# Binder edits against a Kiloniella methyltransferase

The target was a SAM-dependent methyltransferase from Kiloniella.

Target sequence: MTSQTTKTSSPAPDARRYAPATERNRQVIFEILKGHAPEAGTLLEIASGTGEHAAWIGSRLPTLTWQTSEYDTDLFPSITAHIMASGAKNITPPIHIDTTQKNWGLEEGKLIQLQNKTDAIICANMIHIAPWEVAIGLIQGASKFLTPNGFLFIYGPFFQSGVKTALSNIEFDNWLKKRDSSWGIRQLDDVKNLAQDHGLLLHNIHTMPANNLFLQFKKISKI

Starting minibinder sequence: MESLFEDMLESFERFFELLASSDDDDDGDSDEDVLEELENLFEFMWDAYDAERRRSRRARRRRRR

The two are predicted to dock like this:
């Protein structure tokens, strides 16, 4: 049984939700995107969460069309409210994306708009709070939607072979696995190898605050 | 709410157990570094908890008998 609340007119500004980590990382994510993402075109955000990154970062990159999305449609009011409060014209309303579904569950019109026409994809703090199948779907879809030489950016904590893991990440991984045995901090090499199998080559690793990484994969152009 | 408080307390206890068992107790483990790690852990858990709580509510609605 599903209980459906009828959506009222427009979300109020107080519908905005906030994630504590966003204020700490939005500036550094912005700087990397400014220097490494395409100057113009479409950037698709997977798992926009509260909408804070889209509002703050997207409004500061006005030559990009910033497409928001979320698996959890209960977040759409927060995302919409942040977009409205920003005043930005380049940030589009959230679409529902489930990376485990064929074509990410996108309707045909949106699929045509995005397939092989997306210049960058960004995903922050998703693949460790989800089953591995979500990461597989992210990579498979990124390979399909990105233009040739487009970029997939993945932000979050990762384990790295030969690199000492911060205690906060060790405990966060333990905490995640206690809550859902399929969750957990991913091995960088597992993500790298999965991406490579789908024509996405690890192009850069950007070191970020709070023991996080911002991975940048490039869609390989075939000759 | 009560579950979140208990989970966070247990997580902080495990974090301090990890810290206490570390062989590297030199100046590299300053109070500022420990506080930063605790803040990181709190923020990570808070963000993940909110996502889990929403998922639980949807699951209950789908499974209501």
């Amino acid at each position: 049984m599903t209980s459906q609340t009828t959506k009222t007119s427009s979300p109020a500004p107080d519908a905005r939700r906030y994630a504590p980590a966003t204020e700490r990382n939005r500036q550094v994510i912005f700087e990397i995107l400014k220097g490494h993402a395409p100057e113009a075109g479409t950037l698709l955000e997977i798992a926009s969460g509260t909408g804070e990154h889209a509002a703050w970062i997207g409004s500061r990159l006005p030559t990009l069309t910033w497409q928001t999305s979320e698996y959890d449609t209960d977040l759409f009011p927060s995302i919409t409210a942040h977009i409205m409060a920003s005043g930005a014209k380049n940030i589009t309303p959230p679409i529902h994306i489930d990376t485990t579904q064929k074509n990410w569950g996108l309707e045909e019109g949106k699929l045509i708009q995005l397939q092989n026409k997306t210049d960058a994809i960004i995903c922050a703090n998703m693949i460790h709070i989800a089953p591995w199948e979500v990461a597989i779907g992210l990579i498979q879809g990124a390979s399909k939607f990105l233009t040739p030489n487009g970029f997939l950016f993945i932000y979050g904590p990762f384990f790295q072979s030969g690199v000492k893991t911060a205690l906060s990440n060790i405990e966060f991984d333990n905490w995640l696995k206690k809550r859902d045995s399929s969750w957990g901090i991913r091995q960088l090499d597992d993500v790298k190898n999965l991406a490579q199998d789908h024509g996405l080559l690890l192009h850069n690793i950007h070191t970020m605050p709070a023991n996080n990484l911002f991975l940048q994969f490039k869609k390989i152009s075939k000759i | 709410m009560e579950s979140l408080f208990e989970d966070m307390l247990e997580s902080f206890e495990r974090f301090f157990e990890l810290l206490a068992s570390s062989d590297d107790d030199d100046d590299g483990d300053s109070d500022e570094d420990v506080l930063e790690e605790l803040e990181n852990l709190f923020e990570f858990m808070w963000d993940a908890y909110d996502a889990e709580r929403r998922r639980s509510r949807r699951a209950r609605r789908r499974r209501r008998r």

Every structure and outcome here was predicted by computer, not measured in a laboratory.

Round 1. Glu37Asn changed a residue in the binder's second helix that hydrogen-bonded to the target's Leu167 backbone, Ser168 and Asn211. Predicted binding fell far behind that of the parent, the best design so far. The variant could not be placed reliably on the target. Asparagine is shorter and uncharged, and probably could not reproduce glutamate's hydrogen-bond network.

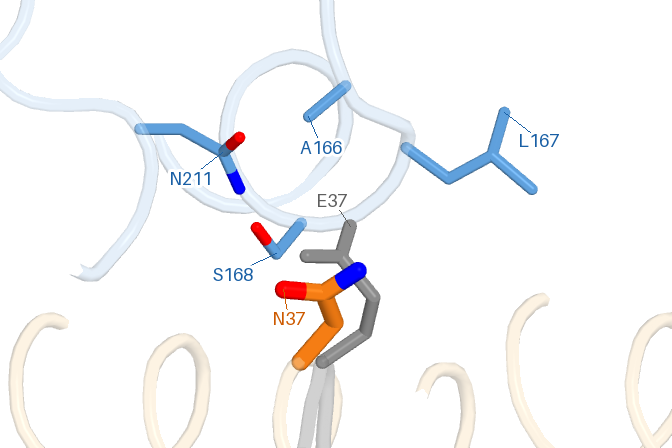
Glu37Asn overlaid on the parent's pose near Leu167, Ser168 and Asn211, with the old side chain gray, the new one orange and target residues blue. Here and below, any dashes link polar atoms that lie close in one sampled model; the text counts only contacts that most of the models share.

Round 2. Asn40Ala shortened a second-helix side chain that hydrogen-bonded to the target's Arg24 and lay against Ala210. The modelled grip was looser than before, and the binding position became uncertain. A methyl group cannot hydrogen-bond and fills less space, and either loss may have mattered.

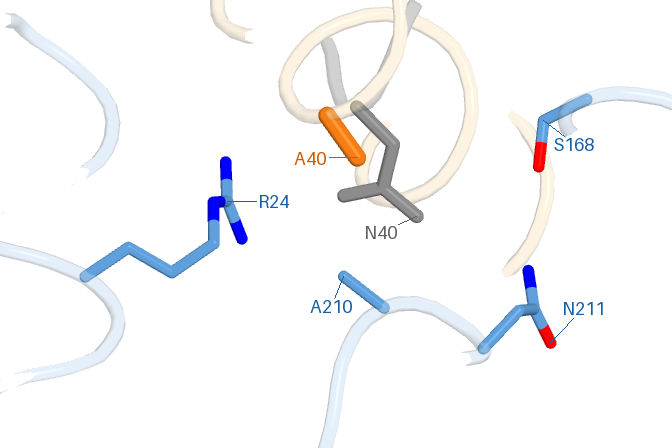
Asn40Ala with target residues Arg24, Ser168, Ala210 and Asn211.

Round 3. Arg64Asn altered the binder's tail, where the arginine had no lasting contact with the target. The edit was predicted to be roughly affinity-neutral, and the parent was retained. Asn64 also stayed clear of the target, which probably explained the tolerance.

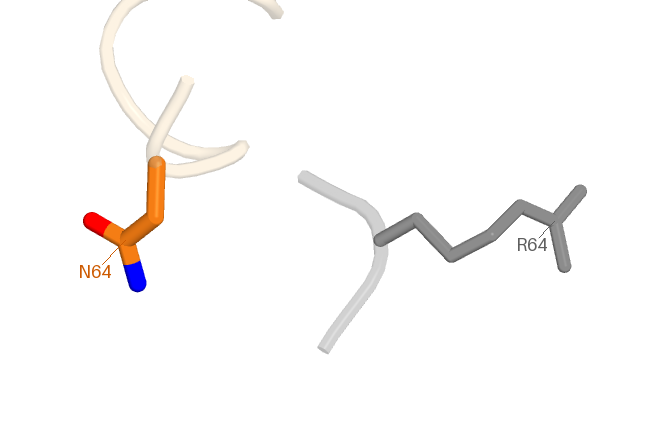
Arg64Asn, with the parent overlaid on the new pose and no target residue close enough to draw.

Round 4. Glu43Gln removed a charge from the second helix, where the glutamate touched the target's Pro20 and formed a salt bridge with Arg24. This improved predicted affinity, and the variant became the parent. Gln43 lay against Arg24 and hydrogen-bonded to it, so a neutral amide seemed sufficient there. Trimming the acidic binder's negative charge may have helped, but the contacts offered no clear explanation.

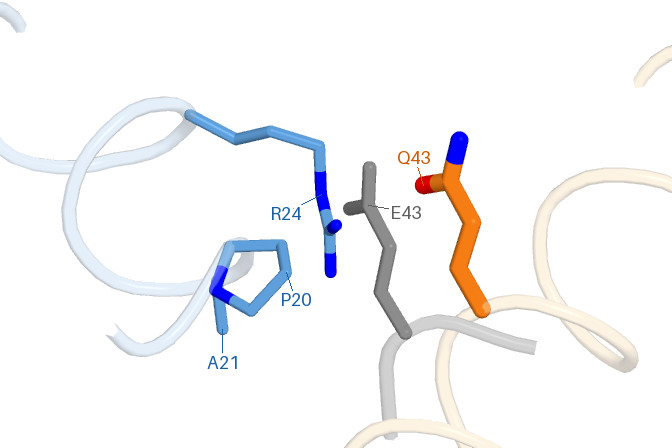
Glu43Gln with target residues Pro20, Ala21 and Arg24.

Round 5. Phe15Lys, Asp47Trp and Ala48Tyr came together. In the first helix, Phe15 rested on the target's Leu167; in the second, Asp47 touched Ala21 and paired with Arg24, while Ala48 sat against Phe172 and Trp175. Computed binding trailed the parent's by a wide margin, and no dependable arrangement emerged. Charge at a hydrophobic contact, a lost salt bridge or crowding by the new rings could each have been responsible.

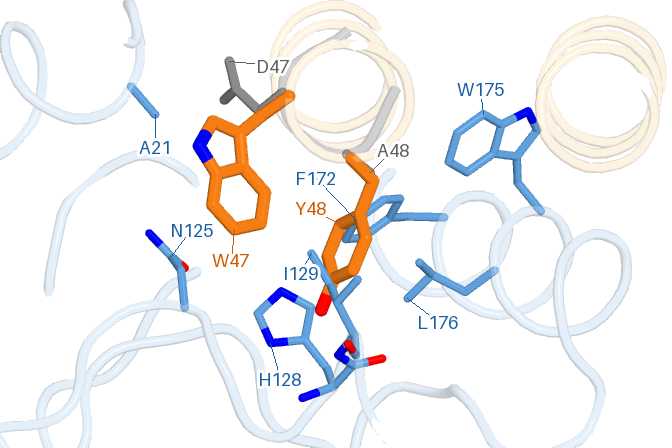
Asp47Trp and Ala48Tyr overlaid on the parent's pose near the target's Ala21, Ile129, Phe172 and Trp175.

Round 6. Arg14Tyr, Asp26Ser and Leu41Ile were combined. Arg14 formed a salt bridge with the target's Glu171 and lay near Lys178, loop residue Asp26 paired with Lys164, and Leu41 nestled against Ser168, Glu171 and Phe172. The predicted grip was much looser, with no trustworthy model of the complex. The edits removed charge pairs and moved a side-chain branch closer to the helix backbone, but their effects could not be separated.

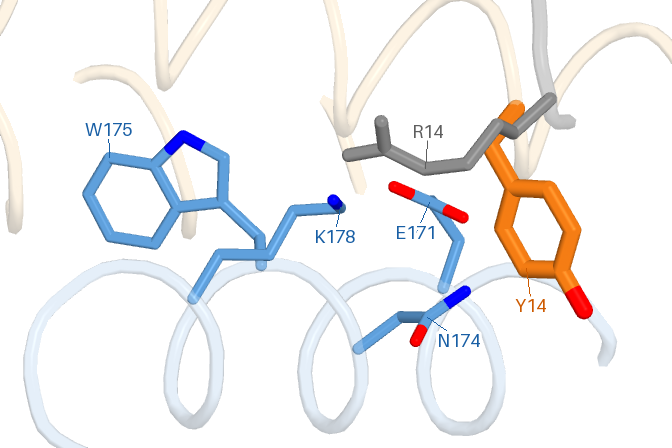
Arg14Tyr overlaid on the parent's pose near the target's Glu171, Trp175 and Lys178.

Round 7. Arg14Tyr was next joined by Glu37Leu and Met45Asp. Arg14 paired with the target's Glu171, Glu37 hydrogen-bonded around Ser168, and Met45 lay on Trp175. The set was strongly affinity-reducing in the prediction, and the binder's placement was unresolved. Leucine's side chain cannot hydrogen-bond, so the result fitted round 1, although the lost arginine or a carboxylate beside tryptophan could also have contributed.

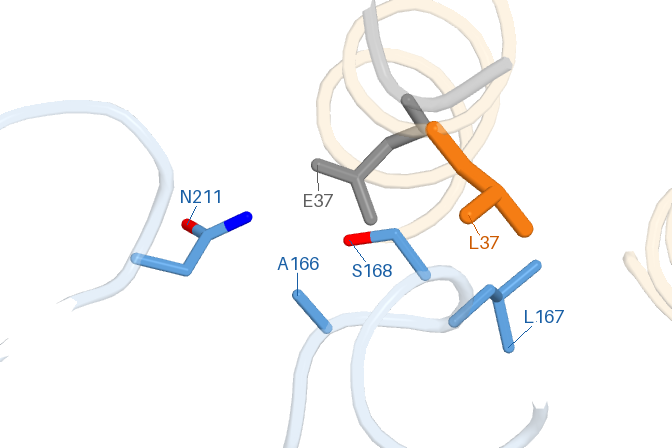
Glu37Leu overlaid on the parent's pose near the target's Leu167, Ser168 and Asn211.

Round 8. Asp7Leu, Met45Lys and Arg61Leu spanned all three binder helices. Asp7 formed a salt bridge with the target's Arg179, Met45 touched Trp175, and Arg61 had no persistent partner. Predicted affinity weakened sharply, and the complex could not be modelled with confidence. Losing the salt bridge and putting charge into a nonpolar contact were both plausible causes.

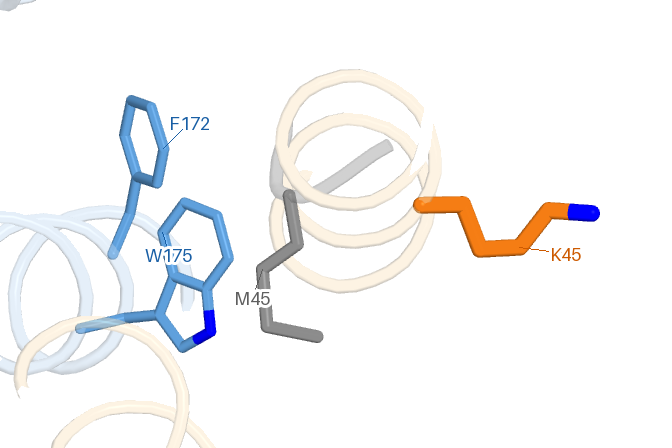
Met45Lys overlaid on the parent's pose near the target's Phe172 and Trp175.

Round 9. Leu4Phe, Phe44Ala and Arg64Gly were made together. Leu4, early in the first helix, only grazed the target's Trp175 and Arg179; Phe44 lay against Phe172 and Ala210; Arg64 had no regular contact. Predicted binding surpassed the parent's, and this variant became the new parent. Phe4 settled on Trp175, Ala44 still reached Phe172, and Gly64 brushed Asp180. The binder's Asp7 also gained packing and a hydrogen bond with Trp175. Fuller coverage of that tryptophan, or a closer fit with less bulk at position 44, may have helped, but no edit could be credited alone.

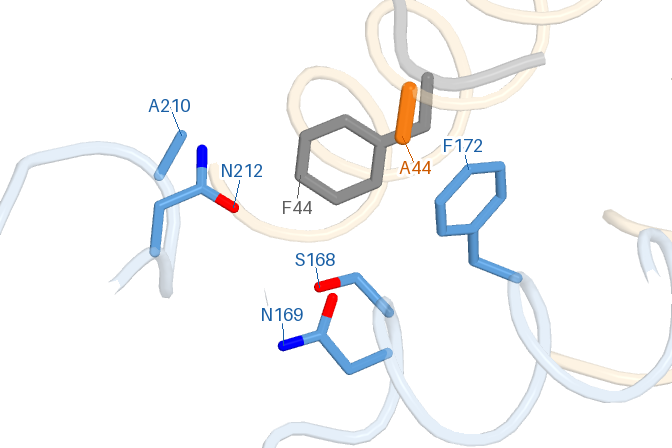
Phe44Ala with target residues Ser168, Phe172 and Ala210.

Round 10. Met8Arg, Leu41Phe and Asp50Ala followed. Met8 had no stable target contact, Leu41 sat against the target's Ser168, Glu171 and Phe172, and Asp50 skimmed Tyr18, Ala19 and Pro20. The computed grip was far looser than before, and no convincing binding position was found. Leu41 was the most engaged of the replaced residues, making a poor fit there a reasonable but unproven explanation.

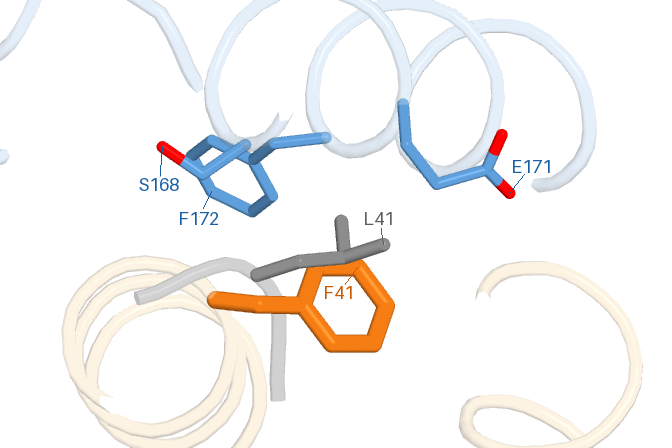
Leu41Phe with target residues Ser168, Glu171 and Phe172.

Round 11. Ser30Gly changed the loop between the binder's first two helices, where the serine made no sustained target contact. The edit was predicted to be about affinity-neutral and was not carried forward. Gly30 stayed off the target too, and the binder's Arg54 lost its contact with Ala19. Extra flexibility in this loop apparently mattered little.

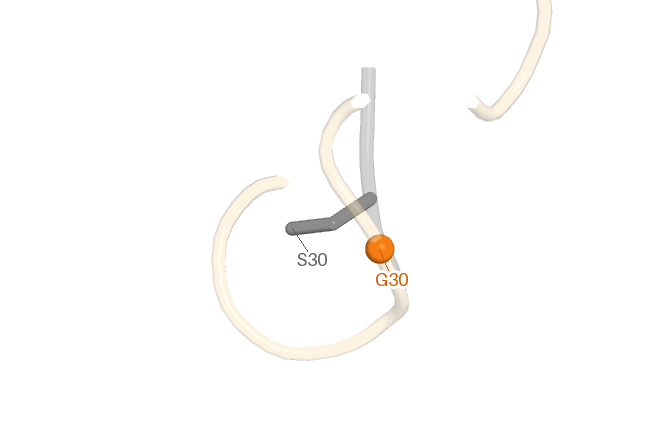
Ser30Gly, with no target residue close enough to draw.

Round 12. Met45Ser, Asp47Gln and Ala51Ile all lay in the second helix. Met45 touched the target's Trp175, Asp47 contacted Ala21 and paired with Arg24, and Ala51 had no consistent partner. Together they greatly weakened predicted affinity and left the binder's position in doubt. Less packing on Trp175, the missing salt bridge or added bulk at position 51 might each have hurt.

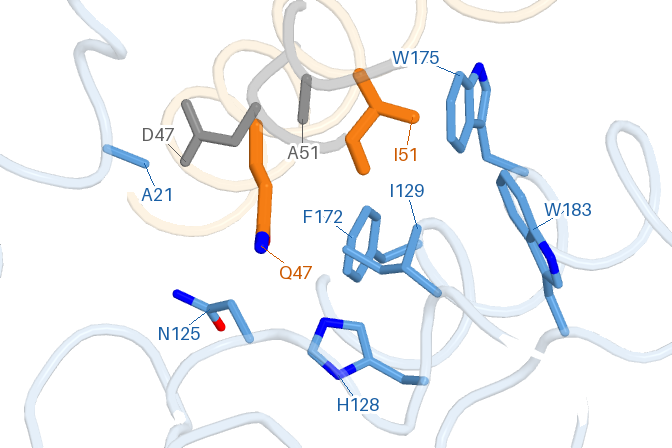
Asp47Gln and Ala51Ile with target residues including Ala21, Ile129, Trp175 and Trp183.

Round 13. Leu41Phe was tested alone, replacing the leucine that met the target's Ser168, Glu171 and Phe172. Modelled binding fell far short of the parent's. Phe41 touched the same residues, but the binder's Leu18 lost Ile170 and its Arg54 lost Ala19. The larger ring may have disturbed how the helices sat on the target. This edit alone could have accounted for round 10: keeping the same neighbours did not guarantee an equally good fit.

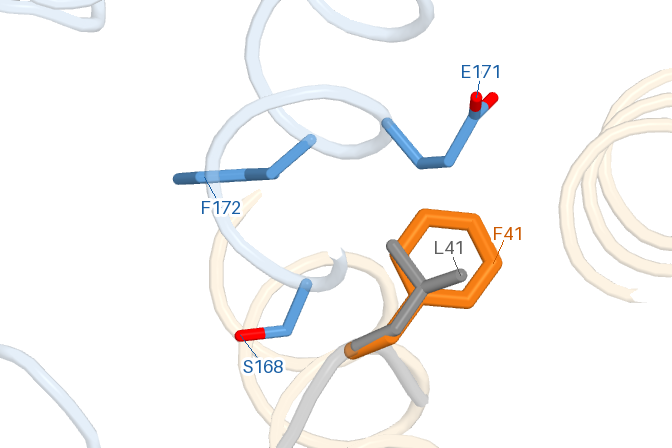
Leu41Phe with target residues Ser168, Glu171 and Phe172.

Round 14. Met8Arg, Glu52Val and Arg57Ala were combined. Only Glu52, in the second helix, had steady target contacts, pairing with Arg179 and resting on Trp183. The predicted grip was much looser than before. Val52 kept the Trp183 contact without the salt bridge, while Arg8 and Ala57 stayed unengaged. The binder's Asp7 also lost Trp175, and its Phe15 lost Ser168. The missing charge pair was a likely contributor, though Arg8 might also have unsettled the first helix.

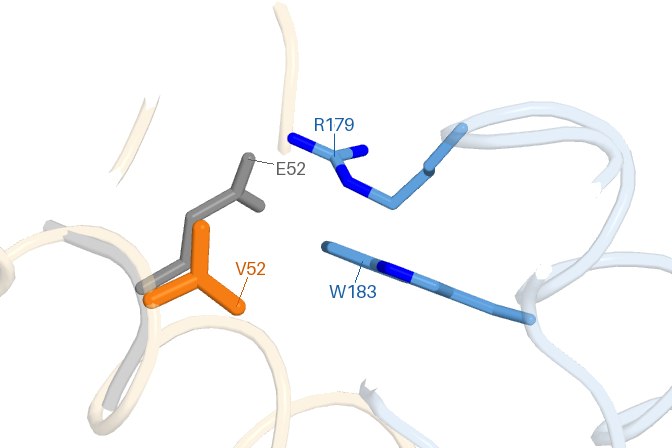
Glu52Val with target residues Arg179 and Trp183.

Round 15. Phe4Met, Arg14Met and Phe15Ile reworked the first helix. Phe4 lay on the target's Trp175, Arg14 paired with Glu171, and Phe15 covered Leu167 and Ser168. The combination was computed to be strongly affinity-reducing. Met4 touched Trp175 and Arg179, with a backbone hydrogen bond to the former, and the binder's Met8 now reached Trp175. However, Met14 and Ile15 made no lasting contacts, and Asp7 lost both Trp175 and Arg179. Gains near the start of the helix apparently could not offset the losses along it.

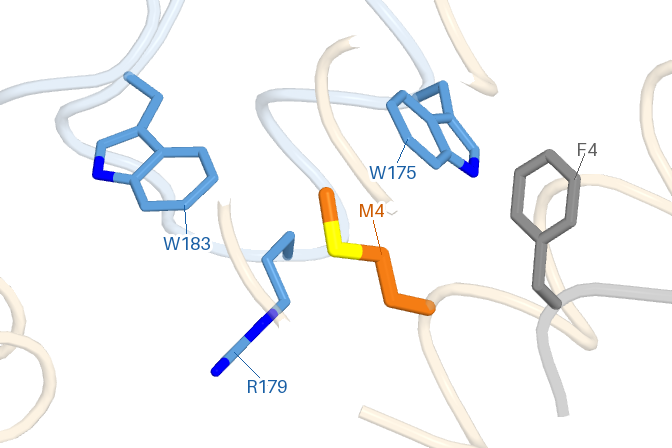
Phe4Met, with the parent overlaid on the new pose, near the target's Trp175, Arg179 and Trp183.

Round 16. Ser11Val replaced a first-helix serine that lay against the target's Glu171 and hydrogen-bonded to it. This weakened predicted affinity. Val11 made no steady contact, the binder's Asp7 switched its salt bridge from Arg179 to Lys178, and its Phe15 lost Ser168. Valine has no hydroxyl to offer a carboxylate, and its branched shape may have nudged the helix.

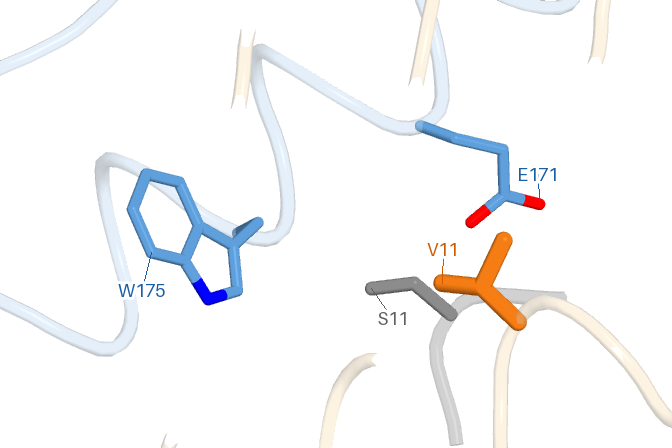
Ser11Val with target residues Glu171 and Trp175.

Round 17. Asp7Tyr, Ser11Lys and Arg55Val came together. Asp7 engaged the target's Trp175 and Arg179, Ser11 hydrogen-bonded to Glu171, and loop residue Arg55 only lightly touched Asp72, Ile129 and Trp183. Predicted binding trailed the parent's badly, with no reliable placement. Lysine could in principle pair with Glu171, but larger side chains at positions 7 and 11 may not have fitted, and tyrosine gave up the salt bridge.

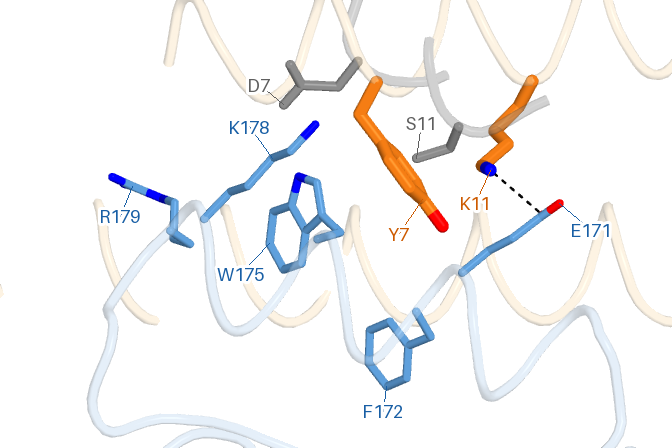
Asp7Tyr and Ser11Lys with target residues Glu171, Trp175, Lys178 and Arg179.

The best design overall came from round 9 and carried Leu4Phe, Glu43Gln, Phe44Ala and Arg64Gly. It had a confidently modelled interface and was predicted to bind far better than the starting design.

Final sequence: MESFFEDMLESFERFFELLASSDDDDDGDSDEDVLEELENLFQAMWDAYDAERRRSRRARRRRGR

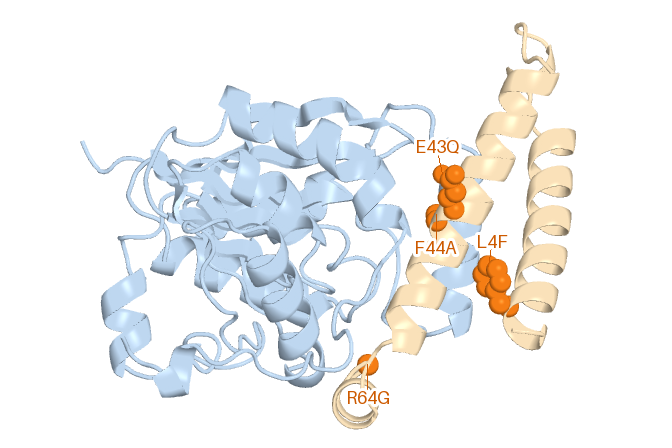
The final complex, with the target pale blue, the binder pale orange and side chains that differ from the start as orange spheres.

The predictions favored a binder that laid two helices along the target's surface from Leu167 to Arg179. Single edits gave the clearest preferences: glutamate at binder position 37 for the hydrogen bonds around Ser168, leucine rather than phenylalanine at 41, and serine rather than valine at 11 beside Glu171. Near the target's Arg24, they favored asparagine over alanine at 40 and glutamine over glutamate at 43.

Combined edits gave less certain guidance. They pointed to nonpolar cover for the target's Phe172 and Trp175 from the binder's Phe4, Met45 and small Ala44 and Ala48, with Phe15 on Leu167. They also supported complementary charges around that patch: binder Asp7 and Glu52 for Arg179, Arg14 for Glu171, and Asp47 for Arg24. Binder positions 30 and 64 tolerated the changes tried. Overall, the predictions argued against removing these polar partners, putting charged or small polar residues at position 45, and adding bulk where the binder already fitted closely.